# Editing a nanobody against a Streptomyces SCP2 domain

A lone tryptophan stands out in this binding site, where helices, strands and loops present a mix of nonpolar and charged side chains. The target is an SCP2 sterol-binding domain-containing protein from Streptomyces, possibly just one domain of it. All structures and binding effects here are computed, not observed.

Target: MTDVDTGYARLATLIRATPDSGLNAALAAGPGGLDTALDTVFAHMASLVDPDRVKGEKGVFQYEITTDEGVKSRWLRVENDTCVAGRGTDDGADITIGIRLADLARLATGQLSGQRAFVTGRMKLKGNAMFGLKLGQWFRRD

Starting nanobody: DVQLQASGGGSVQAGGSLRLSCVASQNDVNFQYMGWYRQVPGSQRERVALINSIRTYYAGSVEGRFTISRDNAKNSIYLQMNNLKPEDSAVYYCRALNYDDYWGQGTQVTVSS

The predicted pose of the binder on its target:
């Protein structure tokens, strides 16, 4: 049994302690490599959804993450009051978000706001722009 | 395939307590969310409580009276329902979610005044 919340706490500590230039190597060095680290990050991001704000809503956010191992594909699917994360490409994605691994890591830990990432060109958005706004509306930061 | 078995319903007087249990048929499946919903005839199924890896969520009408908990080793959740009111009478359904969305058969809770 794996406790995703416990794994994220360790990753968040590592991310906060690691400069951007070292994040690819640091995350790849952990148990299960970069793919497991990304699974943990995306499960945490999915858990931040506010069930009250997504009641009756549907949407798929596709992420294409630039890493030293190549581009990694992940998605967040909002449906039925919740959000689930998964690997690969969802053909039904409403919006696709291109982002570097370091910037994704800073977004996940709250060190970088989504608005700042967008206005500084760290997030490249393709698809339905209304869903870009929904990222800020549907997900709670702690 | 995963099957959810809900139990613990029954009849109680107002002010009483009940504890609902829900067990998933496979212990090695990791669900992102588990929770309880309820439905009275003629109404939509409403969310009562949800739990994920970092927090719990409650409907306003049950907050302070109901407590959801999760036992990951048994792939089970529980709903402790205290200070029950007649308006809590409903069929209670458990839910578990990963890539797939699973629902239990429901268990009847009846609170008499």

Numbering is sequential along each chain, without an antibody scheme. Each design edits the baseline, the best nanobody so far, and is compared with it.

## Design 1: Y33N

Does Y33N sacrifice binding strength?

Prediction: Yes, strength is sacrificed. In the binder's CDR1, Tyr33 hydrogen-bonds to the backbone of target Ala46 and rests against target Thr82 and Cys83. The shorter asparagine yields no reliable pose, perhaps because the ring's reach and surface are missed.

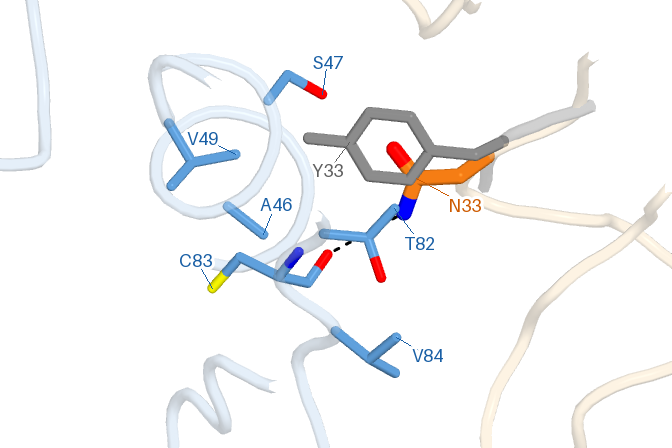
Y33N near target Ala46, Thr82 and Cys83, with the old side chain gray, the new one orange and target residues blue. The close-ups each come from a single predicted structure, whose polar contacts are dashed; the description keeps to bonds found in a majority of the models.

## Design 2: N98V

Is a colleague right that the N98V variant binds more poorly than the baseline?

Prediction: Yes, it binds more poorly. The binder's Asn98, in CDR3, only grazes target Val84. Valine might seem a natural partner there, yet its placement is uncertain, and so slight a contact does not explain the loss.

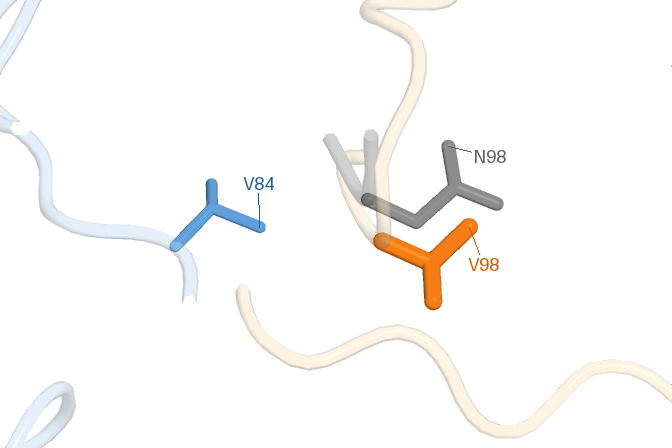
N98V beside target Val84.

## Design 3: Y33N and S53Y

Are Y33N and S53Y together an upgrade for binding?

Prediction: Yes, they are an upgrade. In CDR2, binder Ser53 lies against target Asp5, whereas Tyr53 covers target Val4, Thr6 and Ala43, small residues suited to an aromatic face. Binder Asn33 keeps contact with target Thr82 and hydrogen-bonds to the Cys83 backbone. Binder Gln32 leaves target Val84 and Ala85 to hydrogen-bond with Ser47 and the Ala43 backbone.

Since Y33N alone ranks lower, Tyr53 appears to make the difference, at least alongside Asn33. Both edits enter the baseline.

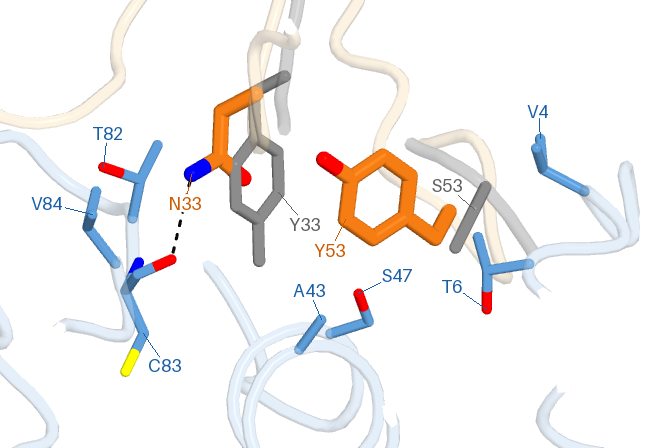
S53Y and Y33N with target Val4, Thr6, Ala43, Thr82 and Cys83.

## Design 4: Y53S and I54V

Do Y53S and I54V weaken the interaction?

Prediction: Yes, greatly. Serine removes the binder's ring from target Val4, Thr6 and Ala43, while valine shortens binder Ile54, which lies against target His44, Ser47 and Leu48. No dependable pose emerges. The lost ring is a plausible cause, but this pair cannot separate the edits.

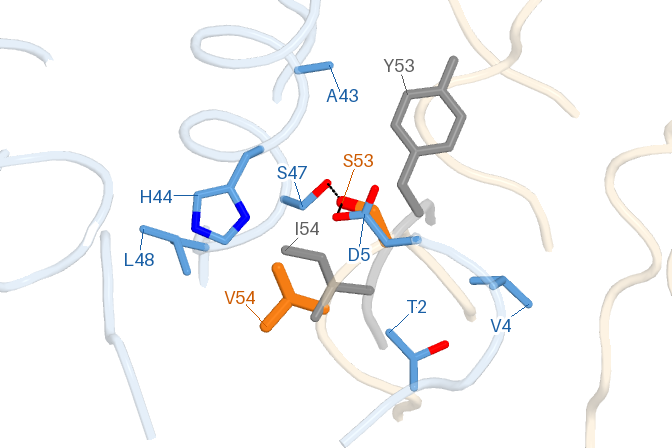
Y53S and I54V near target Val4, Ala43, His44, Ser47 and Leu48.

## Design 5: Y53D

Does Y53D do anything to binding at all?

Prediction: Yes, it weakens binding sharply. Aspartate puts a short, charged side chain where the binder's ring covers target Val4, Thr6 and Ala43, and the pose becomes uncertain. This patch probably rewards broad coverage and offers little to offset stripping water from a charge.

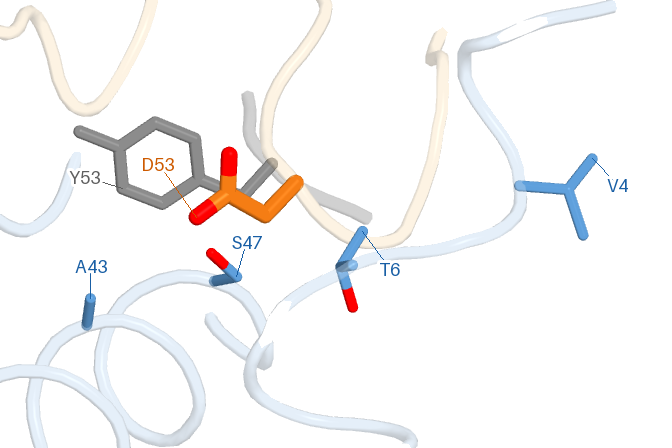
Y53D facing target Val4, Thr6 and Ala43.

## Design 6: R95Y

What does R95Y do to affinity?

Prediction: It lowers affinity steeply. Binder Arg95, in CDR3, leans against target Asn80, in a loop flanked by acidic residues. Tyrosine cannot be placed with confidence. A flexible, positive side chain may suit this polar spot better than a stiff ring.

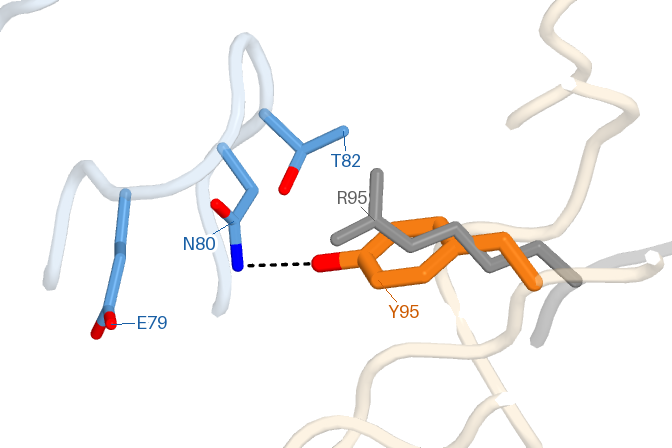
R95Y near target Glu79, Asn80 and Thr82.

## Design 7: Q32V and N52F

Do Q32V and N52F cost binding strength?

Prediction: Yes, a great deal. Binder Gln32 hydrogen-bonds to target Ser47 and the Ala43 backbone, and binder Asn52, in CDR2, to the Ser47 backbone. Neither replacement side chain can form such bonds, which may explain the lack of a credible pose. Either edit could be responsible.

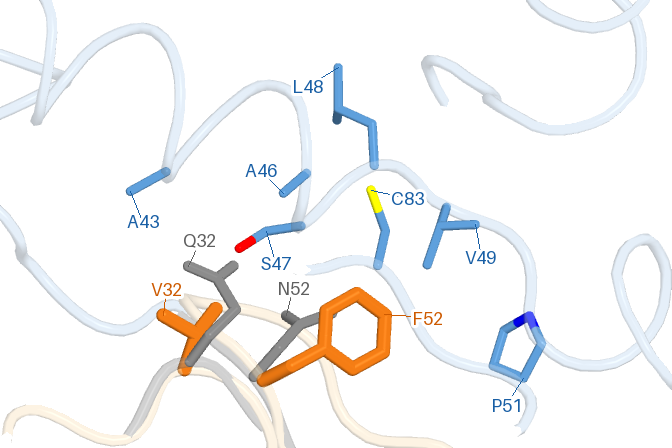
Q32V and N52F laid onto the earlier pose, near target Ala43 and Ser47.

## Design 8: Y99W and D101L

Is it true that the Y99W and D101L variant binds more poorly?

Prediction: Yes, far more poorly. In CDR3, binder Tyr99 lies against target Trp75 and Gly86, where the absence of a glycine side chain lets a ring approach the strand. Binder Asp101 just brushes target Asn80. The variant's pose is unresolved: tryptophan may be too bulky, or leucine may suit its polar surroundings badly.

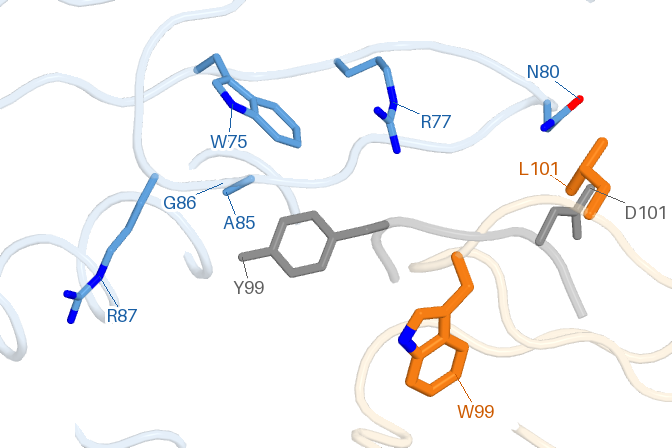
Y99W and D101L laid onto the earlier pose, near target Trp75, Asn80 and Gly86.

## Design 9: R55I and Y57V

Do R55I and Y57V improve on the baseline?

Prediction: No, they are a large downgrade. In CDR2, binder Arg55 hydrogen-bonds to the backbones of target Leu48 and Arg140 and forms a salt bridge with Asp142. Binder Tyr57 bonds to the target's Val49 backbone and touches Pro51. The nonpolar replacements give no trustworthy pose, possibly through losing these polar links, though their separate effects are unknown.

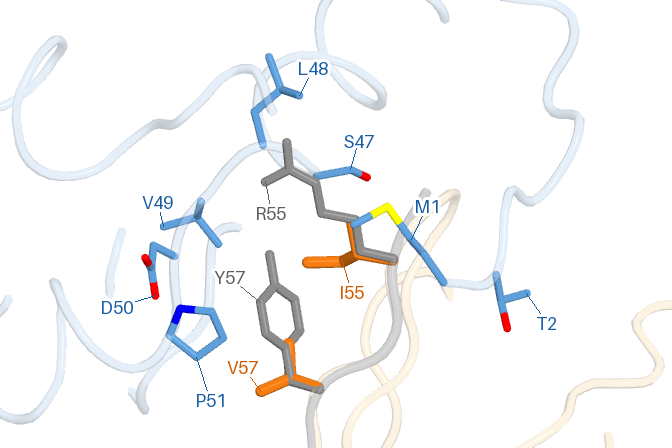
R55I and Y57V laid onto the earlier pose, near target Leu48, Val49 and Pro51.

## Design 10: R55Y and N98H

Do R55Y and N98H loosen the interaction?

Prediction: Yes, considerably. Tyrosine at binder position 55 can hydrogen-bond but cannot replace arginine's charge pairing with target Asp142. Histidine replaces binder Asn98, which scarcely meets target Val84. The pose is doubtful, and since N98V also ranks lower, position 55 cannot simply take the blame.

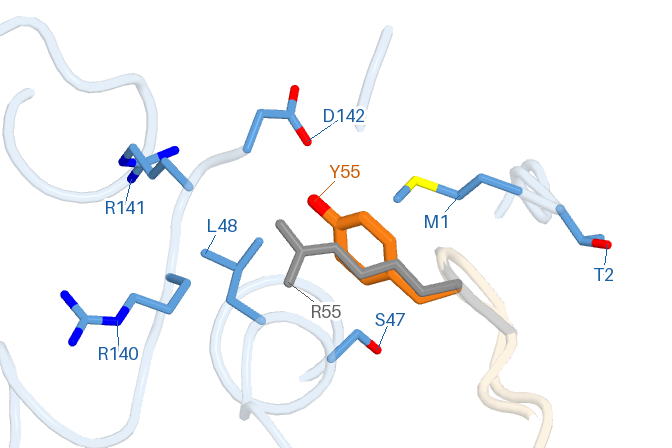
R55Y laid onto the earlier pose, near target Leu48, Arg140 and Asp142.

## Design 11: Q32Y and N33P

Do Q32Y and N33P affect binding at all?

Prediction: Yes, they weaken it. The edits replace the binder amides that bond to target Ala43, Ser47 and Cys83, and no convincing pose results. Tyrosine may not fit glutamine's space, or proline, which restricts the backbone and donates no hydrogen bond, may distort CDR1.

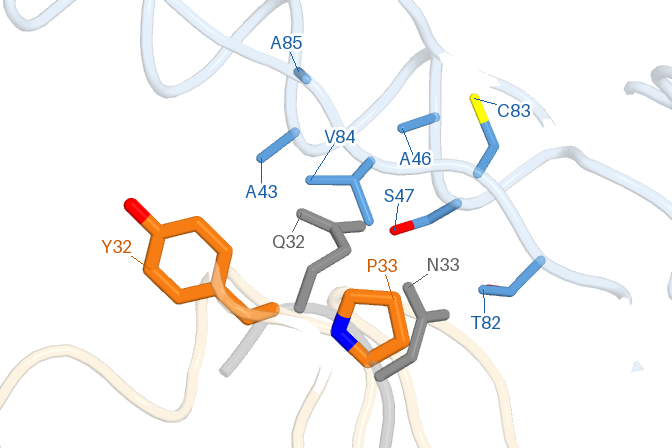
Q32Y and N33P near target Ala43, Ser47, Thr82 and Cys83.

## Design 12: I54V and Y57S

What do I54V and Y57S do to affinity?

Prediction: They raise it greatly. Binder Val54 keeps isoleucine's contacts with target His44, Ser47 and Leu48. Binder Ser57 still touches target Pro51 but loses tyrosine's bond to the Val49 backbone.

Elsewhere, binder Gln32 gains a hydrogen bond to the target's Cys83 backbone. In the framework, binder Arg70 meets target Val4, and binder Tyr37 hydrogen-bonds to target Asp81 as binder Arg47 loses its salt bridge there. Smaller side chains may let the nanobody settle differently, but neither edit earns the credit alone. Both carry forward.

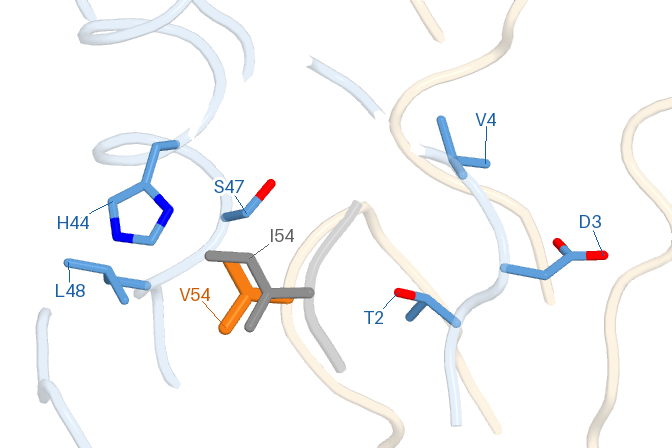
I54V against target His44, Ser47 and Leu48.

## Design 13: Y53T

Does Y53T give up binding strength?

Prediction: Yes, heavily. Binder Tyr53 now hydrogen-bonds through its backbone to target Thr2, besides covering Val4, Thr6 and Ala43. Threonine leaves the pose unsettled. It is uncharged, so missing ring surface is a likelier common explanation for this result and Y53D than charge.

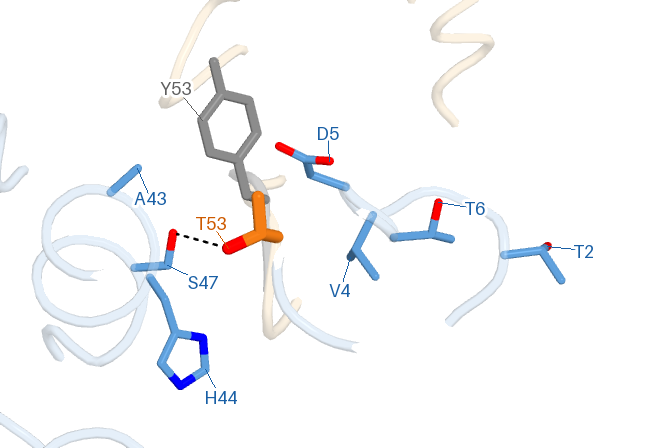
Y53T near target Thr2, Val4, Thr6 and Ala43.

## Design 14: N33L and Y53E

Would a colleague be right to expect poorer binding from N33L with Y53E?

Prediction: Yes, much poorer. Leucine cannot make binder Asn33's side-chain hydrogen bonds, next to target Thr82 and Cys83, and glutamate brings charge but no ring to the target's Val4 patch. The modelled arrangement is unreliable. Losing Tyr53 might suffice, leaving leucine's effect unknown.

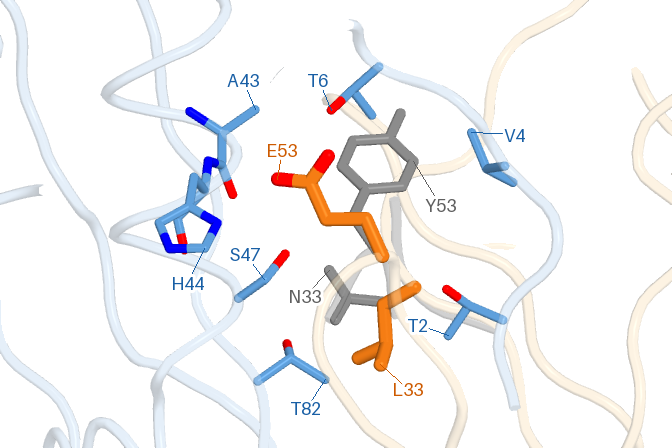
N33L and Y53E laid onto the earlier pose, near target Val4, Thr6, Ala43 and Thr82.

## Design 15: R55W and R95L

Are R55W and R95L an upgrade for binding?

Prediction: No, they are a major downgrade. In this baseline, binder Arg55 bonds to the backbones of target Leu48 and Arg140, despite Arg140's nearby positive charge, and binder Arg95 bonds to the target's Asn80 backbone. The variant has no secure pose. Both sites may prefer long hydrogen-bond donors, although Arg55 is never edited alone.

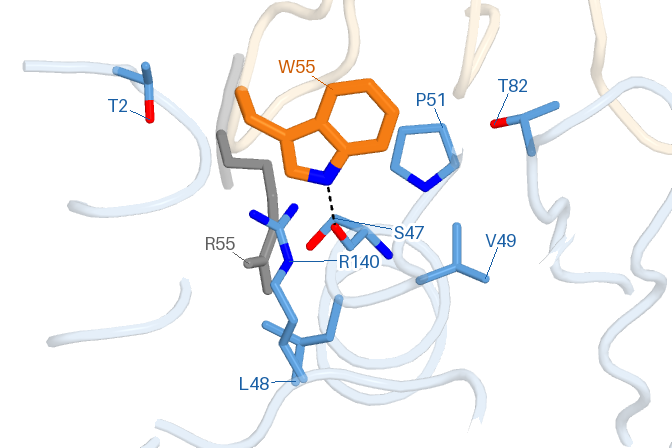
R55W near target Ser47, Leu48 and Arg140.

## Design 16: L50Y and Y53H

Do L50Y and Y53H weaken the interaction?

Prediction: Yes, severely. Binder Leu50, in CDR2, makes a nonpolar contact with target Pro51 that tyrosine could crowd. Histidine keeps a ring at binder position 53, but a smaller, more polar one for covering target Val4, Thr6 and Ala43. With no clear pose, either explanation remains possible.

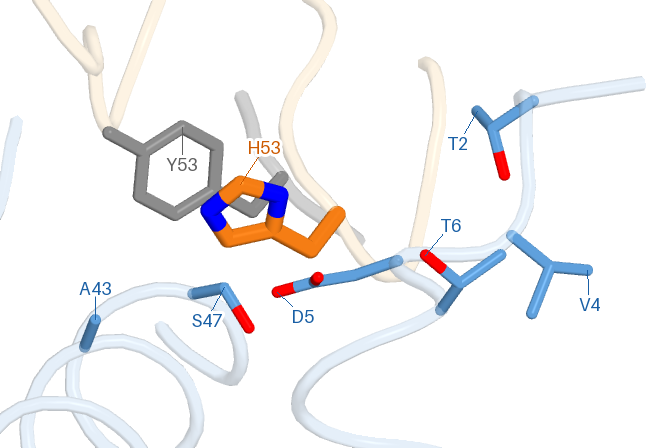
Y53H near target Val4, Thr6 and Ala43.

## Design 17: L97T

Does L97T change binding at all?

Prediction: Yes, it strengthens binding greatly. In CDR3, binder Leu97 presses against target Thr82 and Val84, while threonine only skims them. Binder Leu50 now reaches target Thr82. Binder Gln32 gains contact with target Ala43 but loses its Cys83 bond, and binder Val54 leaves target His44.

Threonine's own contacts do not explain the gain; reduced bulk may let its neighbours sit better. The edit is kept.

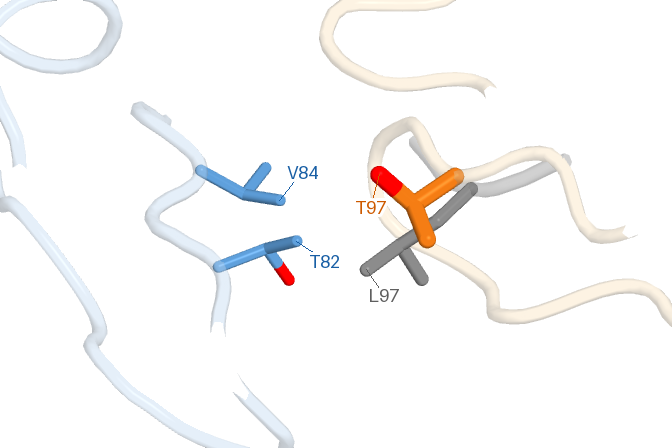
L97T beside target Thr82 and Val84.

## What this target wants from a binder

The best design is design 17, carrying Y33N, S53Y, I54V, Y57S and L97T. It has a confidently modelled interface and is predicted to bind far better than the starting nanobody.

Final nanobody: DVQLQASGGGSVQAGGSLRLSCVASQNDVNFQNMGWYRQVPGSQRERVALINYVRTSYAGSVEGRFTISRDNAKNSIYLQMNNLKPEDSAVYYCRATNYDDYWGQGTQVTVSS

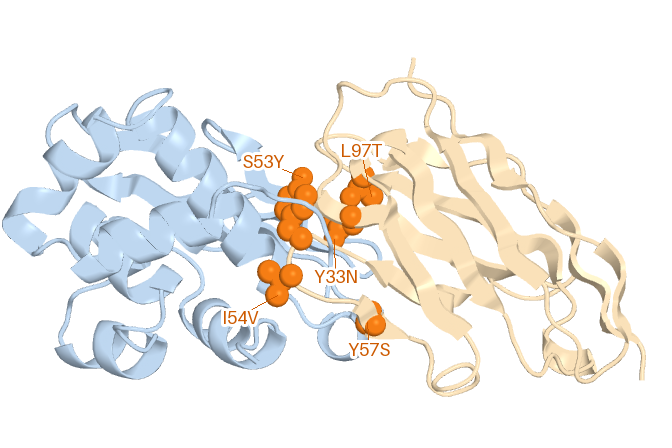
The final complex, with the target pale blue, the binder pale orange and side chains that differ from the start as orange spheres.

The predictions most clearly favor tyrosine at binder position 53, covering target Val4, Thr6 and Ala43. Every design replacing it with a smaller or charged residue fares far worse.

They also favor polar side chains facing the target's backbone: binder Gln32 at Ala43, Asn33 at Cys83 (given Tyr53), Asn52 at Ser47, Arg55 at Leu48 and Arg140, and Arg95 at Asn80. Binder Tyr99 lies against target Trp75 and Gly86, and binder Leu50 against target Pro51. Apart from Arg95, support for these choices comes from paired edits and is less certain. In the framework, binder Tyr37 and Arg47 engage target Asp81 and Asp52, respectively, but are untested.

Modest size is favored at binder position 97, and at 54 and 57 taken together. The predictions argue against trading the polar anchors for nonpolar or aromatic groups, and against assuming that a lightly touching residue such as binder Asn98 is free to change.